The starting design was an 81-residue helical minibinder modelled against acylphosphatase. All structures and binding effects described here were computed, and none was measured.

Target sequence: MAEGDGLVSVDYEVFGKVQGVFFRKHTQAQGKKLGVVGWVQNTDYGSVRGQIQGPTAKVRQLQEWLKKTGSPKSEIDRAEFRNEKKIARLEHSDFCIVK

Starting binder sequence: SGVDKEEFAKRLRRVIKRFKEFLKEVKKDLAKETDEDDKDELRDDIKSIIKFIRNLKKLLTEGPPKYPIEELYEKYGPNLQ

Co-folded model of the target and the binder:
Amino acid sequence: MAEGDGLVSVDYEVFGKVQGVFFRKHTQAQGKKLGVVGWVQNTDYGSVRGQIQGPTAKVRQLQEWLKKTGSPKSEIDRAEFRNEKKIARLEHSDFCIVK
Amino acid sequence: SGVDKEEFAKRLRRVIKRFKEFLKEVKKDLAKETDEDDKDELRDDIKSIIKFIRNLKKLLTEGPPKYPIEELYEKYGPNLQ
């Protein structure tokens, strides 16, 4: 029986000491490990932002990692999530770092 | 009913100081790094941090921003604590 978890898309932004600590590299690795797709990018405002798409349970796991763990040297002050919606199909094929 | 401008300026100075000190650490990490992909990520991060510090200094010295100050608190809030 296929699980009815469904697919979700959510946008995120993480604030703190998250640039200069390989946050993007670790976010990509974590996303690939969980089997979600999307992207991660530095902003001009000291934060890191992106999009996550995948099965709801896996997206929630990446959201928790973004809130509480991050890369080893990161200091996460806050994570925000916006524009969550159910989607019929994934809109990305991989989890990419965007420069 | 708005944001206290003196408190906002104090928080900006704290964030600027925090990230100036952090930028020094990232530059040291770049100098020690040997992996070319990791060096590229650190170089890109250094550019972003320098731009962030510059943007905060502009807010501090150029007076009211173009944006409503409440939107800036929303965007920079955690970094201003």

The binder's second helix lay along the target's Gln19–Phe22 loop, offering acidic side chains to target Arg24 and Lys25 and continuing toward target Asp44 and Tyr45. The first helix met target Lys17 and the same loop, while the third reached target Phe15 and Tyr45. This design served as the first current lead. Below, target residues are always labelled as such, and all others belong to the binder.

## Variant 1: R18L/E41K

Under R18L/E41K, the predicted affinity moved sharply downward. Arg18 in helix 1 had formed salt bridges with target Glu75 and Asp77, while Glu41 in helix 2 had hydrogen-bonded with target Arg24 and Lys25. The variant could not be placed reliably, so its contacts were unknown. A lysine beside those basic residues was plausibly repelled, although neither substitution was tested alone.

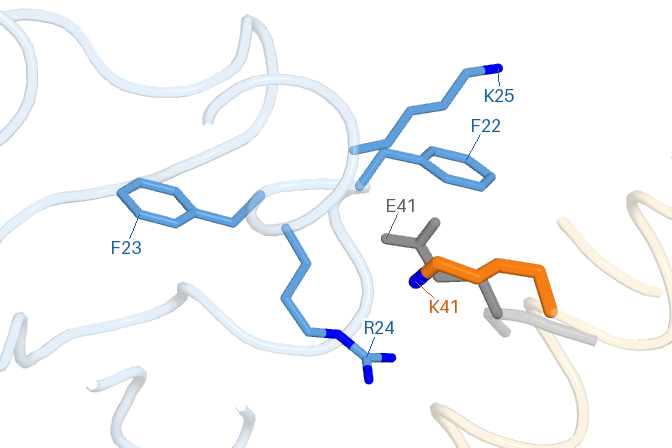
E41K laid onto the earlier design's pose, with the old side chain gray, the new one orange, and target Phe22, Phe23, Arg24 and Lys25 blue. Each close-up shows one of several predicted models, with close polar atoms joined by dashes; some don't hold up in repeat predictions, and the text doesn't count them.

## Variant 2: D38L/L42T

In the model, D38L/L42T seemed to hurt binding badly. In helix 2, Leu38 still lay against target Phe22 and Lys25 but could not reproduce the aspartate's salt bridge to that lysine. Leu42 had covered target Gly20 and Phe22, whereas the smaller threonine only grazed the ring. Lost nonpolar cover, lost charge pairing or both could have been responsible.

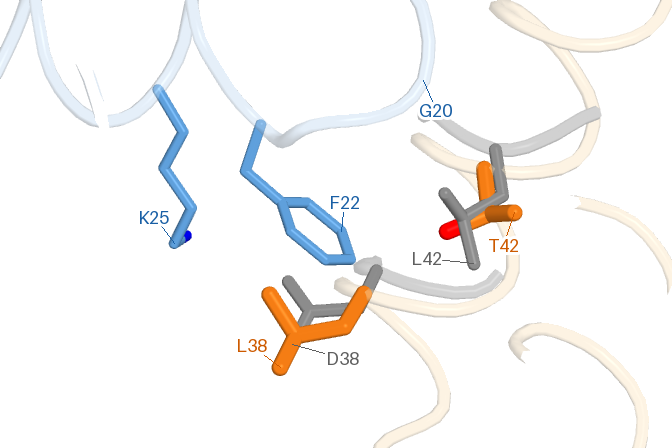
D38L and L42T beside target Gly20, Phe22 and Lys25.

## Variant 3: V26H/N79F

Under the V26H/N79F variant, interaction with the target was predicted to be essentially unaffected. His26 in helix 1 kept valine's contact with target Gly20 and added hydrogen bonds to the backbone of target Gln19 and Gly20. Binder Phe22 lost contact with those same residues, perhaps cancelling the benefit. In helix 3, Phe79 found no lasting partner where asparagine had brushed the surface.

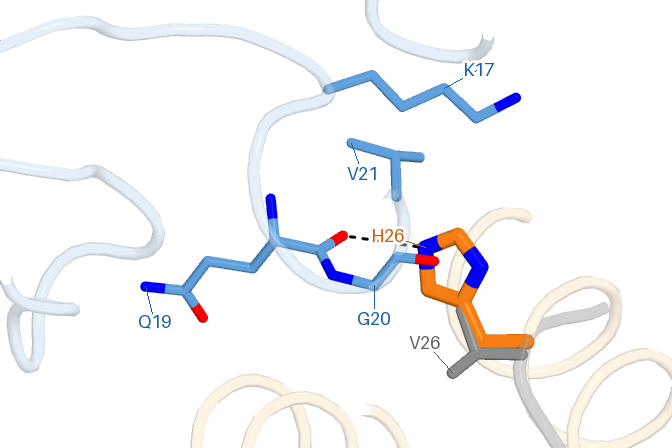
V26H with target Lys17, Gln19, Gly20 and Val21.

## Variant 4: D44S/N55S

Once D44S/N55S was introduced, the modelled interaction weakened. Binder Asp44 had formed a salt bridge with target Arg24, and Asn55 had hydrogen-bonded to the backbone of target Asp44. Both serines scarcely reached these partners, suggesting that they were too short to span the gap from helix 2.

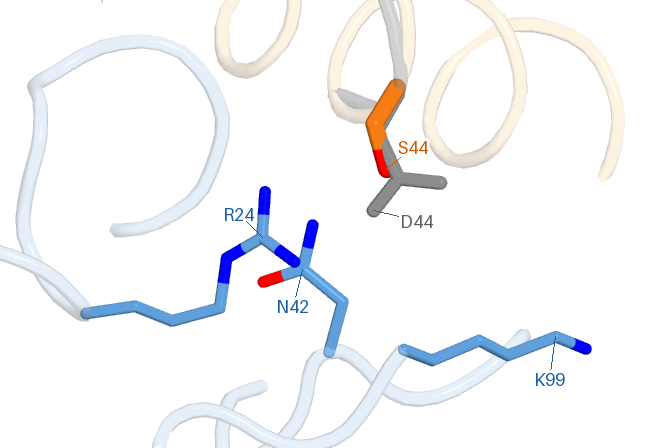
D44S near target Arg24, Asn42 and Lys99.

## Variant 5: R18M/D38S

According to the prediction, R18M/D38S made the binder neither much better nor much worse at holding the target. Met18 gave up the salt bridges to target Glu75 and Asp77. Ser38 stayed against target Phe22 and replaced the salt bridge to target Lys25 with a hydrogen bond. These charge pairs appeared dispensable, perhaps because water competes well for charged groups.

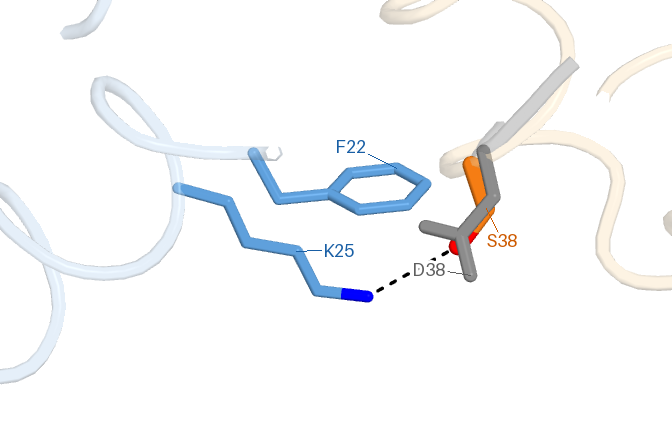
D38S beside target Phe22 and Lys25.

## Variant 6: L42Y

Predicted binding under L42Y was impaired. Tyrosine retained leucine's contact with target Phe22 but not with target Gly20, and neighbouring Glu41 lost its hydrogen bonds to target Arg24 and Lys25. The larger, rigid ring probably disturbed how helix 2 sat on the loop.

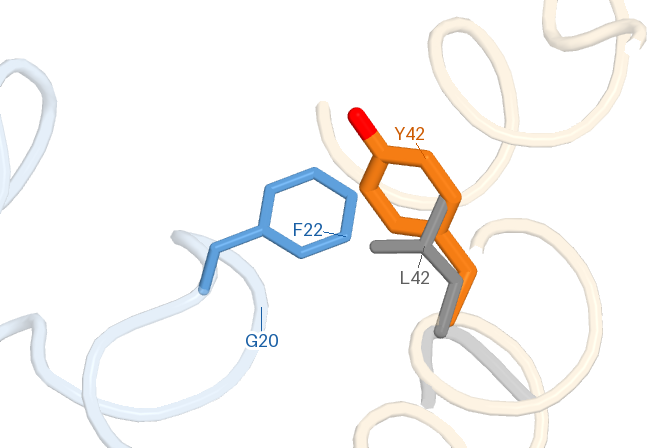
L42Y beside target Gly20 and Phe22.

## Variant 7: K75A/N79T

Under K75A/N79T, the computed affinity hardly moved. Lys75 had rested on target Tyr45, whereas Ala75 met target Phe15, and Thr79 lost asparagine's faint contacts. Tyr76 exchanged packing against target Tyr45 for a hydrogen bond to its backbone. Helix 3 apparently traded one set of contacts for another of similar worth.

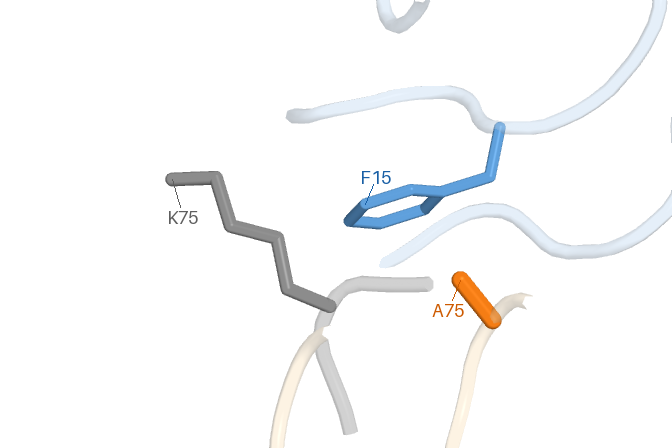
K75A near target Phe15, with the old binder laid onto the new pose.

## Variant 8: F52A

In the model, F52A seemed to help binding. Phe52 in helix 2 had pressed against target Tyr45 and Gly46, and alanine kept only the tyrosine contact. However, Phe19 now reached target Gly46, Ser48 hydrogen-bonded to target Gln19, and Glu25 paired with target Lys17, although Glu41 and Pro78 lost contacts. Removing a bulky ring may have let the surrounding residues settle more comfortably. This variant became the current lead.

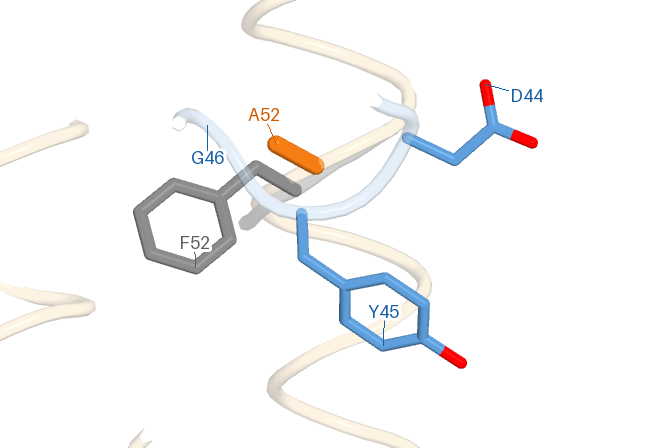
F52A with target Asp44, Tyr45 and Gly46.

## Variant 9: D45N/A52L

Under the D45N/A52L variant, interaction was predicted to be strongly disfavoured. Asp45 in helix 2 had joined a salt bridge to target Arg24 with hydrogen bonds to target Asn42 and the target Gly20 backbone, while Ala52 had touched target Tyr45. No dependable bound arrangement emerged. Neutralising that network and restoring bulk at position 52 were both plausible causes.

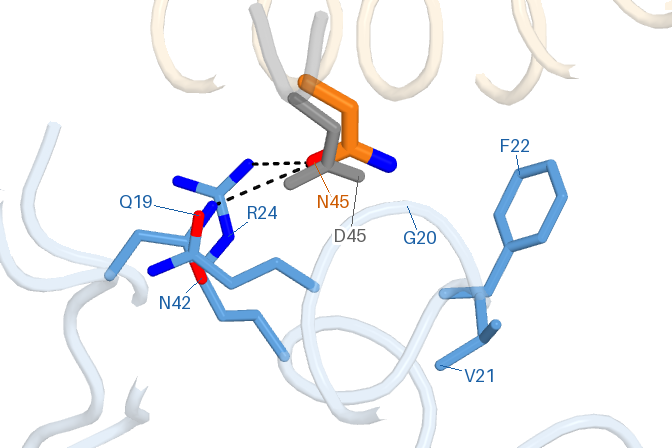
D45N amid target Gln19 to Phe22, Arg24 and Asn42.

## Variant 10: E74N

Once E74N was introduced, the modelled interaction persisted nearly unaltered. In the current lead, Glu74 of helix 3 only skimmed target Arg78, and asparagine made no persistent contact. There was apparently little to lose here.

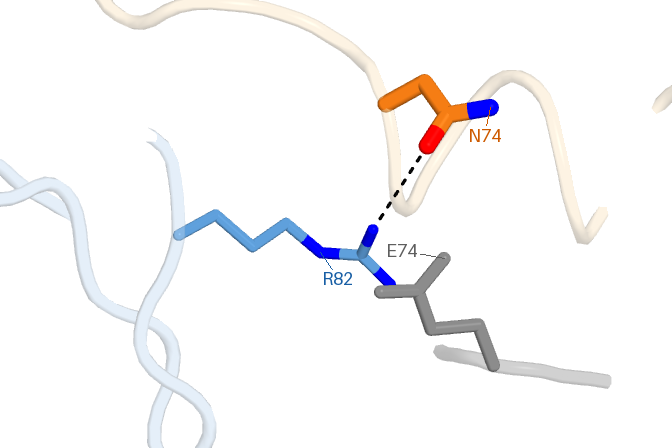
E74N and target Arg82, with the old binder laid onto the new pose.

## Variant 11: F22E

According to the prediction, F22E left the binder about as good at holding the target. Glutamate lay against target Lys17, as this helix 1 phenylalanine had, without forming a salt bridge. An aromatic ring seemed unnecessary, and merely placing opposite charges close together brought no evident gain.

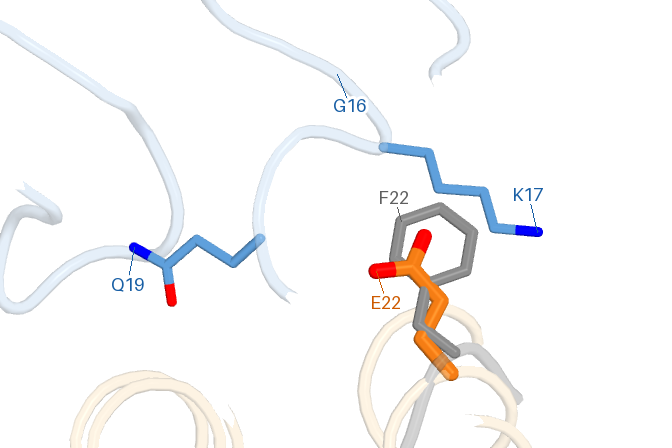
F22E beside target Gly16, Lys17 and Gln19.

## Variant 12: F22H/E41M

Predicted binding under F22H/E41M was improved. His22 preserved the contact with target Lys17 and added a hydrogen bond to the target Gln19 backbone, which phenylalanine's ring could not supply. Glu41 had by now only been resting on target Phe22, and methionine did the same with a nonpolar side chain, probably a better match for the ring. Either substitution could have contributed, and both joined F52A in the current lead.

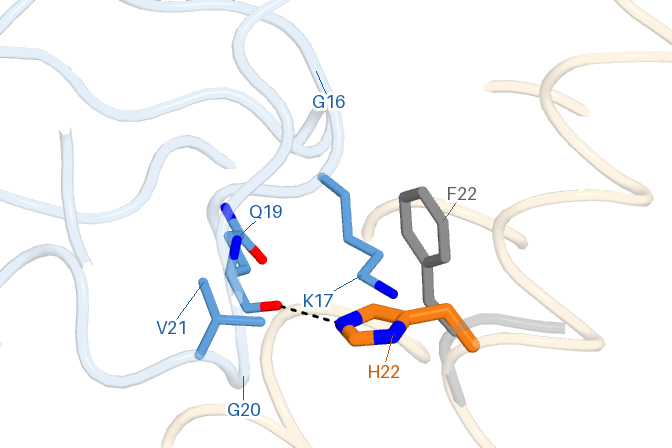
F22H with target Gly16, Lys17, Gln19, Gly20 and Val21.

## Variant 13: D45L/N79L

Under D45L/N79L, the predicted affinity moved steeply downward. The model gave no trustworthy placement for this variant. Leucine could offer neither Asp45's charge to target Arg24 nor its hydrogen bonds to target Gly20 and Asn42. Since Asn79 had only grazed target Asp77, position 45 was the likelier cause.

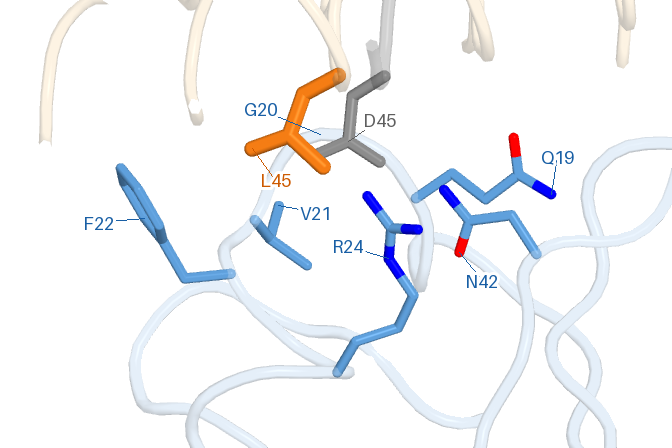
D45L amid target Gln19 to Phe22, Arg24 and Asn42.

## Variant 14: V26W/L42W

In the model, V26W/L42W seemed to hurt binding severely. Both tryptophans kept the old contacts, with Trp26 also reaching target Gln19 and Trp42 target Gly20. Yet His22 lost its hydrogen bond and Arg18 its salt bridges. Two large rings on the same loop may have pushed helix 1 out of position.

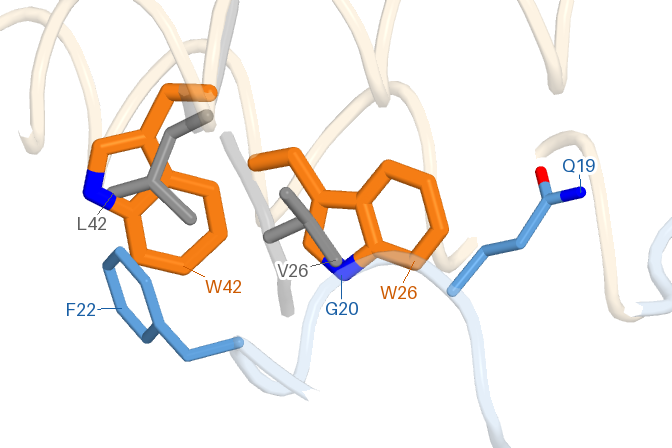
V26W and L42W around target Gln19, Gly20 and Phe22.

## Variant 15: E25W

Under the E25W variant, interaction was expected to be largely unaffected. Glu25 in helix 1 had formed a salt bridge with target Lys17, while tryptophan found no stable contact. That bridge therefore appeared to contribute little.

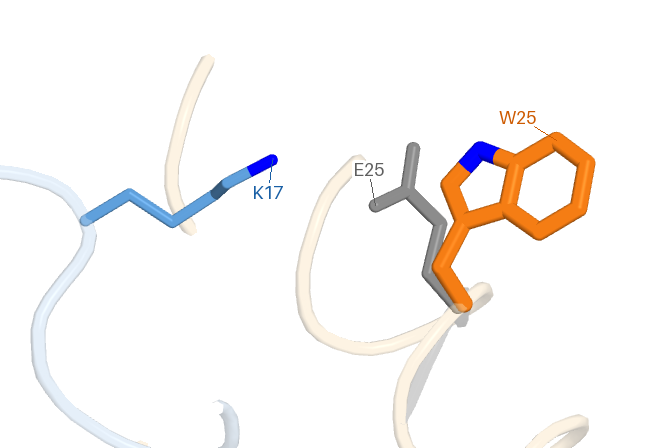
E25W and target Lys17.

## Variant 16: R18L/V26F

Once R18L/V26F was introduced, the computed interaction weakened. Leu18 lost the salt bridges to target Glu75 and Asp77. Phe26 extended beyond valine's contact with target Gly20 onto target Gln19, which in turn lost its contacts with His22 and Ile49. Because methionine had been tolerated at position 18, crowding by Phe26 was a reasonable but unproven explanation.

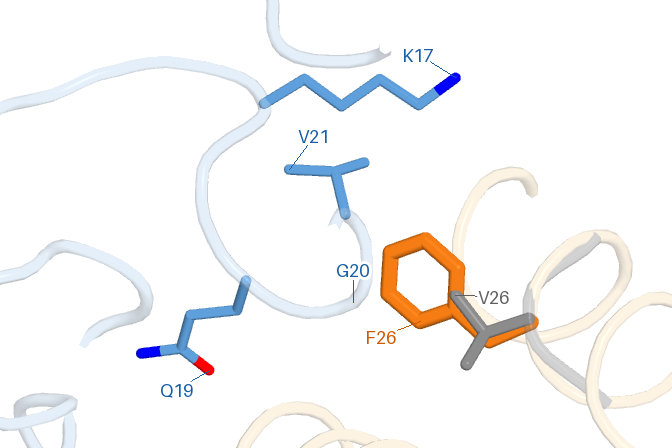
V26F with target Lys17, Gln19, Gly20 and Val21.

## Variant 17: I49H

According to the prediction, I49H made the binder worse at holding the target. Both side chains lay against target Gln19 from helix 2, though Arg18 lost its bridge to target Glu75 in the variant. The local contacts did not explain the decline, but a polar ring may have fitted less well than nonpolar isoleucine.

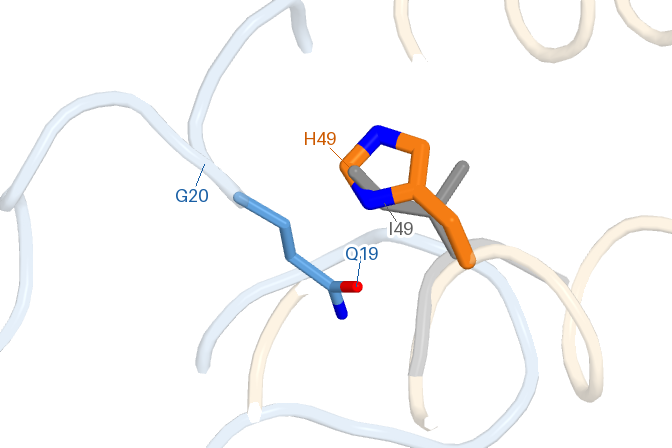
I49H beside target Gln19 and Gly20.

## Variant 18: D45N/E74A

Modelled binding under D45N/E74A was impaired. Asn45 kept the hydrogen bonds to target Gly20 and Asn42 but lost the salt bridge to target Arg24. Ala74 removed a negative charge near target Glu80 and hydrogen-bonded through its backbone to target Arg78. As E74N had been neutral, the missing charge at position 45 was the more likely cost.

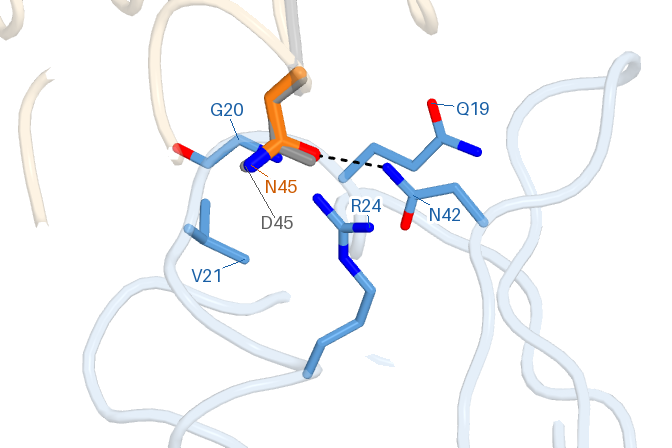
D45N with target Gln19, Gly20, Val21, Arg24 and Asn42.

## Variant 19: P64V/N79Y

Under P64V/N79Y, the predicted affinity moved upward. Where Asn79 had only brushed target Asp77, tyrosine lay against target Phe15, Tyr45 and Ser47 and hydrogen-bonded to target Glu13. A ring tipped with a hydroxyl plausibly suited this mixed aromatic and polar patch. Neither residue at position 64 held a lasting target contact, but an indirect effect of replacing proline could not be excluded. Both substitutions were carried forward.

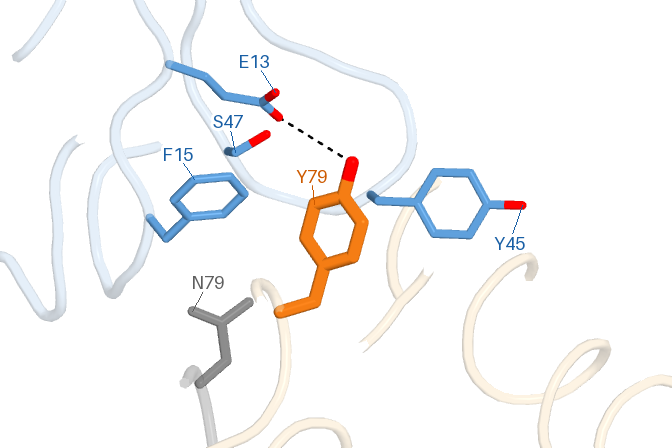
N79Y with target Glu13, Phe15, Tyr45 and Ser47, with the old binder laid onto the new pose.

## The resulting design

The best design overall was variant 19, which carried F22H/E41M/F52A/P64V/N79Y and was predicted to bind far better than the start.

Final binder sequence: SGVDKEEFAKRLRRVIKRFKEHLKEVKKDLAKETDEDDKDMLRDDIKSIIKAIRNLKKLLTEGVPKYPIEELYEKYGPYLQ

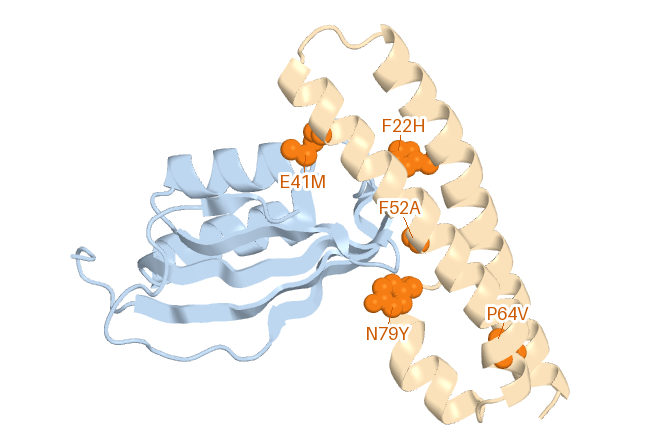
The whole final complex, with the target pale blue, the binder pale orange and side chains that differ from the start as orange spheres.

## What this target wanted from a binder

The predictions favoured an interface centred on helix 2, with negatively charged Asp45 linking target Arg24, Asn42 and the Gly20 backbone. Around it they preferred medium-sized nonpolar side chains, Leu42 on target Phe22 and Ile49 on target Gln19, and a small alanine at position 52 beside target Tyr45. Binder Asp44 and Asn55, judged together, did better than shorter serines.

Further predicted gains came with a hydrogen-bonding histidine at position 22, methionine at 41 and tyrosine at 79, although each arrived in a double substitution. The charges at positions 18, 25, 38, 74 and 75 appeared replaceable in at least one setting.

The predictions argued against removing the charge at position 45, restoring bulk at 52, or placing histidine at 49 or a large ring at 42. Less certainly, because they were seen only in pairs, they also disfavoured lysine at 41 near the target's basic residues, threonine at 42, and phenylalanine or tryptophan at 26, where the target's Gln19–Gly20 loop seemed easily crowded.